The target is an FeS cluster biogenesis domain-containing protein.

Target sequence: MTAPEKVTGVELTEAAQQKASALLAQEGRDDLSLRIAVQPGGCAGLRYQLFFDDRSLDGDLVDEYEGVNLVVDRMSSPYLMGAKIDFADTIESQGFTIDNPNATGSCACGDSFS

Starting minibinder sequence: PPLFPMSDEEKEEMHEIGKRVFRRLAARAGDPAVRRILRRLRDLYREELPPYPELQAEIEAVLAAQ

Predicted structure:
């Protein structure tokens, strides 16, 4: 294996990797991964859940990065093929963003971090 | 078992999206990375969703047609 192997089909950008790794370092735990999952809902059809999770579920796909692992559950995996998780840190906005080619639109509630 | 339990109505919503997902994946079914994800969609329709036999059969046919 001479190149990075992606099995989840989801891209975690370098900015998102750096931010997630920094947040994990603040937790002081080494058993957490970054999980992304989908649920039905919202006016555009999909609602995303992005959170740190210590579970290992049957059928999870895992992409290993330095400082963070990305985990996608068995059900969510096909719905997230080709998606990109990024992190925006600008004067106007700050937070993780998700761009998913399988979704045809989004509501304003799609990436709230409060 | 699903990470988030779904009602029957929610499963139907996911099936409507699953049809779109299938069309996108099937168009590239020769790509090994895409085939891995197609197999996961097949397993989802076998194990987690209520019977949607037409789409289930289509997914299985695409995977069998190497």
């Amino acid at each position: 294996m001479t190149a990075p192997e992606k099995v989840t089909g989801v891209e975690l950008t370098e900015a998102a990797q750096q931010k997630a790794s920094a947040l994990l370092a603040q937790e002081g735990r080494d058993d957490l991964s970054l999980r992304i999952a989908v649920q039905p809902g919202g006016c555009a059809g999909l609602r995303y859940q992005l959170f740190f999770d210590d579970r290992s579920l049957d059928g999870d796909l895992v992409d290993e990065y330095e400082g963070v692992n990305l985990v996608v559950d068995r059900m969510s995996s096909p719905y997230l093929m080709g998606a990109k998780i990024d992190f925006a840190d600008t004067i106007e906005s700050q937070g993780f963003t998700i761009d998913n080619p399988n979704a045809t639109g989004s509501c304003a509630c799609g990436d709230s971090f409060s | 078992p699903p990470l988030f339990p779904m009602s029957d109505e929610e499963k139907e919503e996911m099936h409507e999206i699953g049809k779109r997902v299938f069309r996108r994946l099937a168009a590239r079914a020769g790509d090994p990375a895409v085939r891995r994800i197609l197999r996961r969609l097949r397993d989802l329709y076998r194990e987690e969703l209520p019977p949607y036999p037409e789409l289930q059969a289509e997914i299985e046919a695409v995977l069998a047609a190497q």

All structures and binding effects described here were predicted by computation, and none was measured.

The first variant made the replacement Gly18→Met in the binder's first helix, where the glycine had only grazed the target's Tyr79. It was predicted to weaken binding. Met18 packed against the target's Pro78 and Tyr79, but the binder's Val21 lost Pro78, and its Arg40 changed partners. The added bulk probably disturbed the fit of its neighbors.

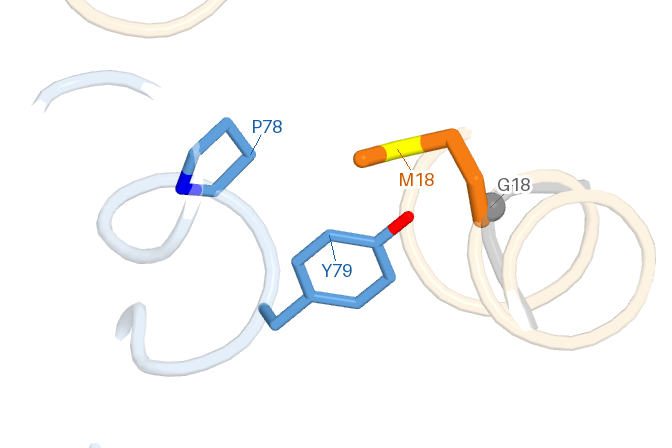
Gly18→Met beside the target's Pro78 and Tyr79, with the old side chain gray, the new one orange and target residues blue. Only one of the repeated predictions is pictured each time, with dashes for its possible hydrogen bonds; the text follows the consensus of the predictions, so the two can differ.

The next variant combined Glu10→Gln, Arg36→Ala and Arg40→Glu. Glu10 had rested on the target's Pro40, and Arg36 had no steady partner. Arg40, in the second helix, had hydrogen-bonded to the backbone of the target's Gly59 and lain against Leu61 and Arg74. The combination was predicted to be strongly deleterious. Gln10 kept its contact and Ala36 made none. Glu40 formed a salt bridge with the target's Arg74, while the binder's Glu48 lost its own. The charge reversal may have set up competition for that arginine, though no single replacement could be blamed.

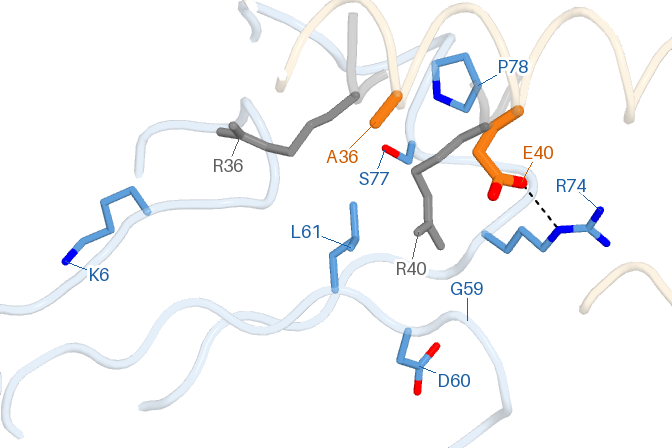
Arg40→Glu and Arg36→Ala, with target residues including Gly59, Leu61 and Arg74.

Leu3→Tyr, Phe4→Ser and Met6→Asp were then tried together in the binder's N-terminal loop. Leu3 had touched the target's Asp73, Phe4 had covered Ala37, Gln39 and Gln49, and Met6 had met Pro40. Binding was predicted to weaken greatly. The variant could not be placed on the target with confidence, so its contacts were unknown. Trading greasy side chains for polar ones plausibly removed an anchor.

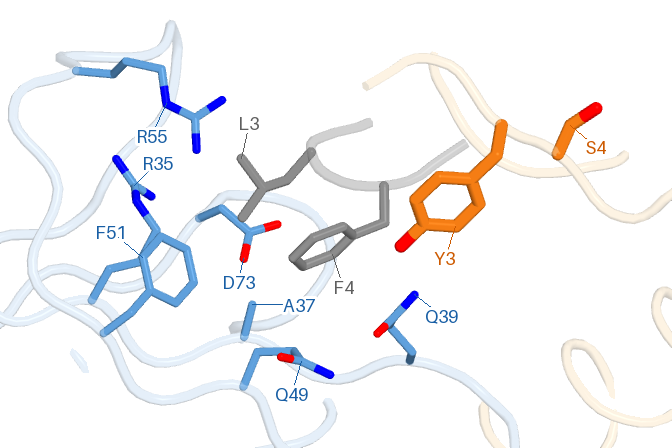
Leu3→Tyr and Phe4→Ser laid onto the earlier design's pose, near the target's Ala37, Gln39, Gln49 and Asp73.

Glu48→Asn altered a second-helix residue that had formed a salt bridge with the target's Arg74. The predicted effect was a large loss of binding. Asn48 still touched Arg74 but had no charge to pair with it, and the binder shifted, its Glu13, Ile17 and Val21 leaving the target's Pro40, Tyr79 and Pro78, respectively. The salt bridge seemed to help hold the whole binder in position.

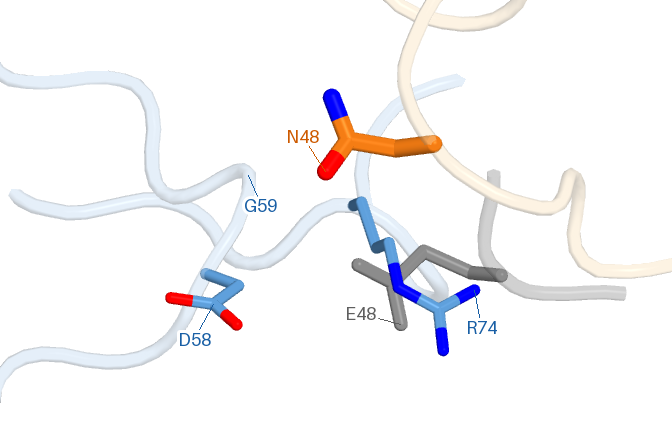
Glu48→Asn near the target's Arg74, with the old binder laid onto the new pose.

Another variant carried Glu10→Asp, Ile17→Val and Ala33→Thr. Glu10 had contacted the target's Pro40, Ile17 had packed against Gly45, Leu46 and Tyr79, and Ala33 had brushed Met81. The set was predicted to be neutral and was not kept. Asp10 stayed on Pro40, Val17 exchanged Gly45 for Asn102, and Thr33 settled against Met81. These modest changes may each have mattered little, or a gain may have offset a loss.

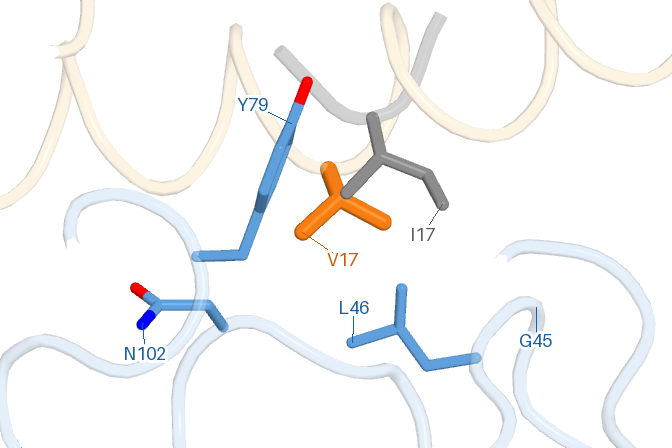
Ile17→Val among the target's Gly45, Leu46, Tyr79 and Asn102.

Glu47→Ala changed the binder's other salt-bridge partner for the target's Arg74. It was predicted to weaken binding sharply. Ala47 made no lasting contact, and the binder moved, shedding the same first-helix contacts as with Asn48. The matching results suggested that both glutamates were needed, with neither able to cover for the other.

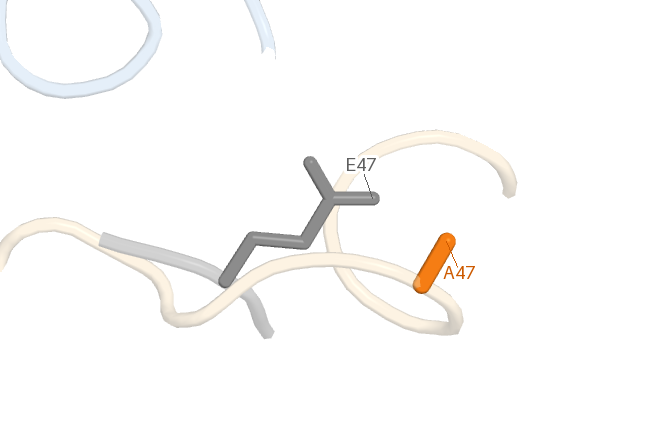
Glu47→Ala with the old binder laid onto the new pose, and no target residue close enough to be drawn.

Leu41→Phe enlarged a second-helix residue that had sat on the target's Pro78. This replacement was predicted to be deleterious. The ring reached Tyr79 as well as Pro78, but the binder's Val21 came away from Pro78. As at position 18, a larger side chain may have crowded this patch despite touching more of it.

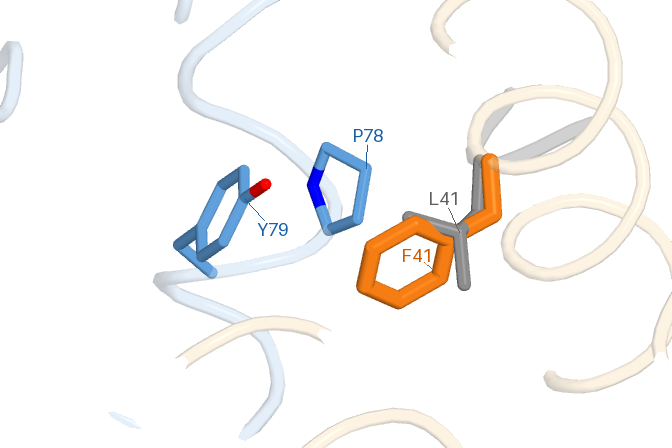
Leu41→Phe against the target's Pro78 and Tyr79.

Ile37→Gly removed a second-helix side chain that had packed against the target's Pro78 and Met81. It was predicted to strengthen binding, and the variant became the best design so far. Gly37 scarcely touched either residue. The binder's Arg40 left the target's Gly59 and Arg74 to hydrogen-bond with Ser77 and the backbone of Val7, and its Leu3 gained the target's Arg35. Glycine usually destabilizes a helix, but here the freed space may have let Arg40 settle more favorably. The binder's Val21 again lost Pro78, so that loss alone could not explain the earlier setbacks.

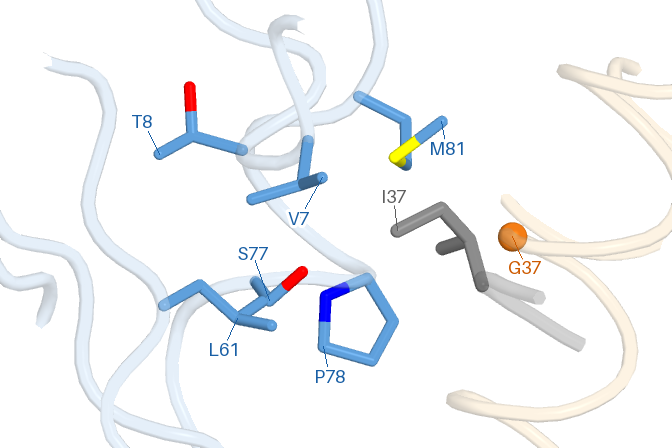
Ile37→Gly, with target residues including Val7, Ser77, Pro78 and Met81.

On the Gly37 design, Leu3→Pro changed a loop residue that lay against the target's Arg35, Leu57 and Asp73. The variant was predicted to be strongly deleterious. Pro3 kept those partners, added Ala37 and made a backbone hydrogen bond to Arg55, while the binder's Pro1 and Pro2 reached the target's Asp58 and Met75. These gains did not account for the result.

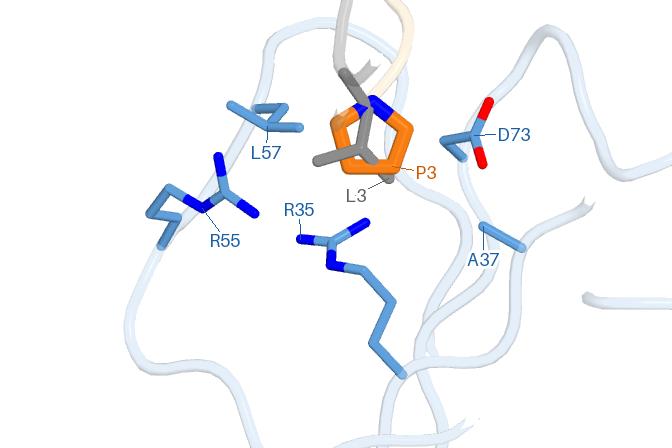
Leu3→Pro among the target's Arg35, Ala37, Arg55, Leu57 and Asp73.

Ile17→Val was next tried alone on the Gly37 design, where the isoleucine touched the target's Leu46 and Tyr79. It was predicted to be beneficial and was carried forward with Gly37. Valine kept both contacts and added Gly45, perhaps because the shorter side chain let the helix sit closer. In the earlier neutral variant, its companions or the presence of Ile37 may have masked this benefit.

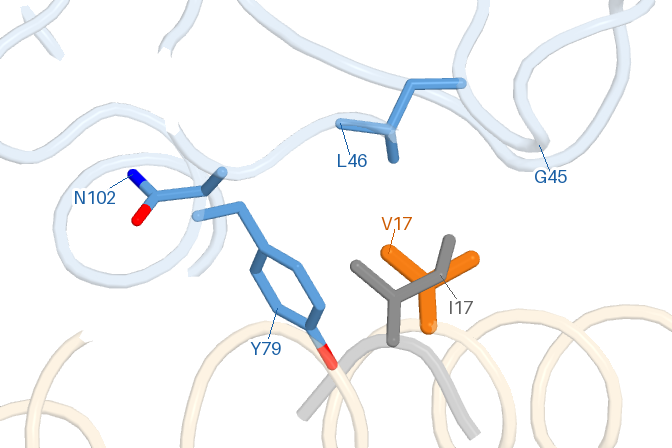
Ile17→Val on the Gly37 design, near the target's Gly45, Leu46 and Tyr79.

Leu3→Tyr, Glu13→Tyr and Gly18→Met were then introduced together. Leu3 had contacted the target's Arg35, Leu57 and Asp73, Glu13 had touched Pro40, and Gly18 had skimmed Tyr79. The prediction was much weaker binding. Tyr3 spread onto the target's Phe51 and Arg55 and hydrogen-bonded to Asp53, Tyr13 moved to Gly45, and Met18 again met Pro78 and Tyr79. Meanwhile, the binder's Phe4 lost Phe51, Val17 lost Gly45 and Arg40 lost Pro78. Each larger residue appeared to displace a neighbor, although only Met18 had been tested alone.

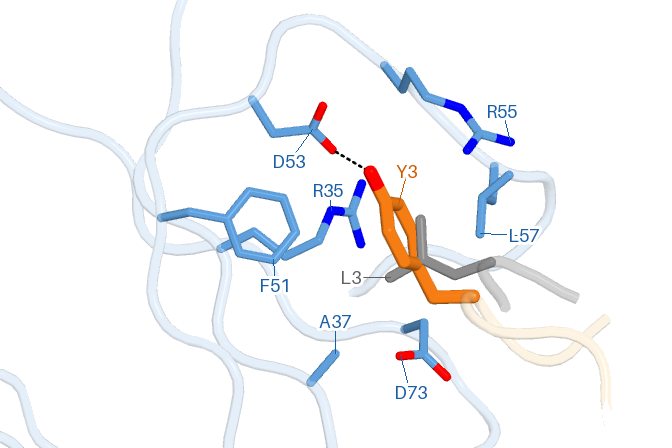
Leu3→Tyr, with target residues including Arg35, Phe51, Asp53 and Arg55.

Leu3→Pro was revisited with both Gly37 and Val17 in place, the leucine still resting on the target's Arg35, Leu57 and Asp73. It was predicted to weaken binding greatly. The same new contacts appeared, including the backbone hydrogen bond to Arg55, and again they offered no explanation. One possibility was that three consecutive prolines made the binder's N-terminus too rigid.

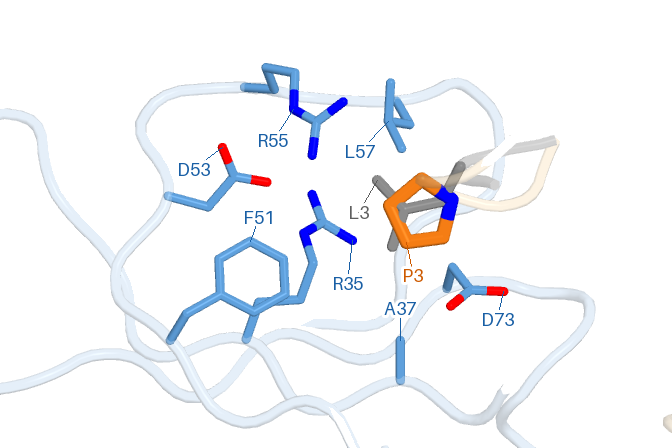
Leu3→Pro on the design carrying Gly37 and Val17, near the target's Arg35, Ala37, Arg55, Leu57 and Asp73.

The following variant joined Pro1→Ser, Leu3→Pro and Leu49→Phe. Pro1 had no steady partner, Leu3 had the same contacts as before, and Leu49, in the loop after the second helix, had only brushed the target's Tyr79. Together they were predicted to strengthen binding, and all three entered the best design so far. Ser1 formed a backbone-to-backbone hydrogen bond with the target's Asp58, Pro3 again reached Ala37 and Arg55, and Phe49 lightly touched Met75 and Tyr79. The binder's Met14, Val17 and Arg24 also gained the target's Val38, Ser114 and Thr104, respectively. Serine is more flexible than proline and may have let the loop accommodate Pro3, but its effect was never separated from that of Phe49.

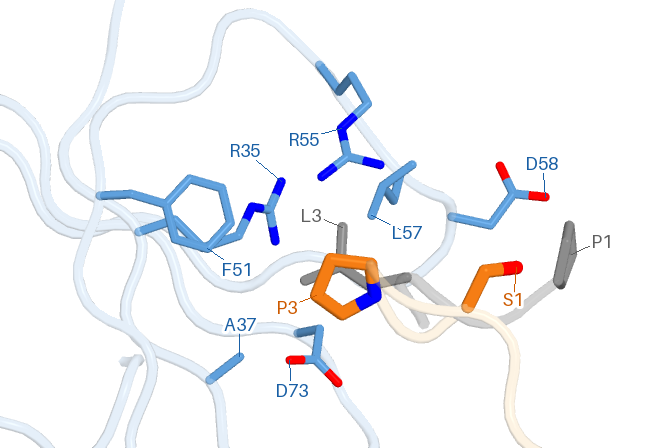
Leu3→Pro and Pro1→Ser, with target residues including Arg35, Arg55, Leu57 and Asp58.

From that design came a variant with Pro3→Ile, Met14→Phe and Gly18→Leu. Pro3 had held the contacts just described, and Gly18 had lain at the edge of the target's Tyr79. Met14 had nestled among the target's Val38, Pro40, Leu46, Met75 and Tyr79, with a backbone hydrogen bond to the tyrosine. The combination was predicted to be highly deleterious. Ile3 lost Ala37 and Arg55, Ser1 let go of Asp58, Phe14 lost Tyr79 entirely, and Leu18 found no steady partner. Both the loop and the first helix seemed to fit less well, but the cost could not be divided among the replacements.

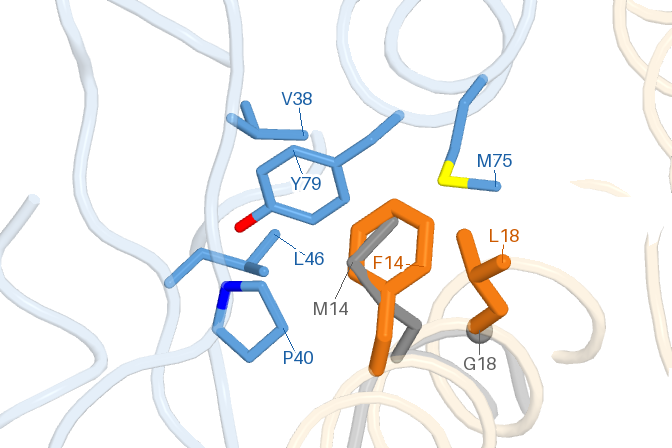
Met14→Phe and Gly18→Leu near the target's Val38, Pro40, Leu46, Met75 and Tyr79.

Gly37→Asn put a side chain back where glycine had made only faint contact with the target's Pro78 and Met81. It was predicted to weaken binding. Asn37 packed on both and hydrogen-bonded to the Pro78 backbone, yet the binder's Met6, Met14 and Val17 lost the target's Pro40, Met75 and Phe113, respectively. Since both isoleucine and asparagine fared worse than glycine, filling this space probably compromised the fit elsewhere.

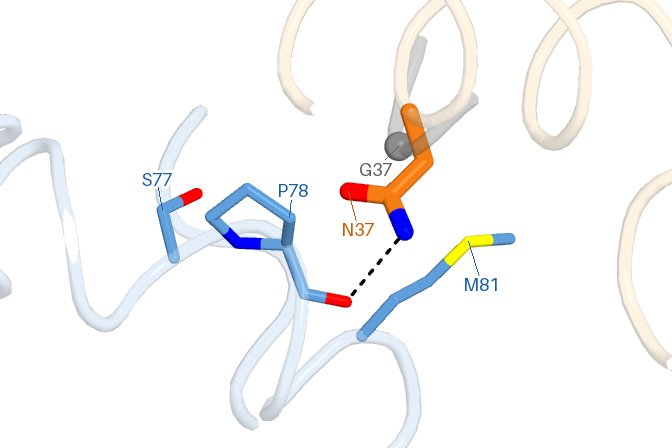
Gly37→Asn beside the target's Ser77, Pro78 and Met81.

Val17→Trp replaced a residue that packed against the target's Leu46, Tyr79, Phe113 and Ser114. The change was predicted to be deleterious. Trp17 kept those contacts and added Gly45, but the binder's Met14 lost the target's Val38, and its Arg36 lost a salt bridge to the target's Glu5. The large ring may have propped the helix away, consistent with valine also outperforming isoleucine.

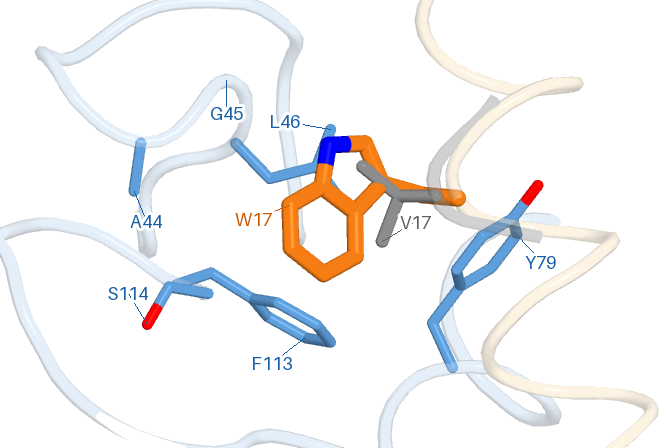
Val17→Trp, with target residues including Gly45, Leu46, Tyr79, Phe113 and Ser114.

The best design overall carried Pro1→Ser, Leu3→Pro, Ile17→Val, Ile37→Gly and Leu49→Phe. It had a confidently modelled interface and was predicted to bind far better than the starting design.

Final sequence: SPPFPMSDEEKEEMHEVGKRVFRRLAARAGDPAVRRGLRRLRDLYREEFPPYPELQAEIEAVLAAQ

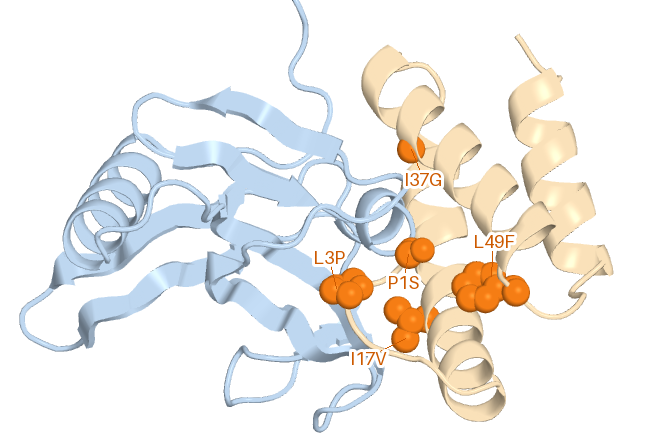
The final complex, with the target pale blue, the binder pale orange and the side chains that differ from the start shown as orange spheres.

Against this target, the predictions favored glutamates at both binder positions 47 and 48, paired with the target's Arg74. They favored moderate-sized nonpolar residues around the target's Leu46, Pro78 and Tyr79, namely Met14, Val17 and Leu41, with glycine leaving room at positions 18 and 37. The best design also kept Arg40, hydrogen-bonded to the target's Val7 and Ser77, and hydrophobic Phe4 and Met6 in the loop, although these three and Met14 were only ever changed alongside other residues. Pro3 was favored only in the company of Ser1 and Phe49, with the loop's backbone bonded to the target's Arg55 and Asp58. The predictions argued against removing either charge facing Arg74, making the loop more polar at positions 3, 4 and 6 together, introducing Pro3 alone, or adding bulk at positions 17, 18, 37 and 41, even when it brought new contacts.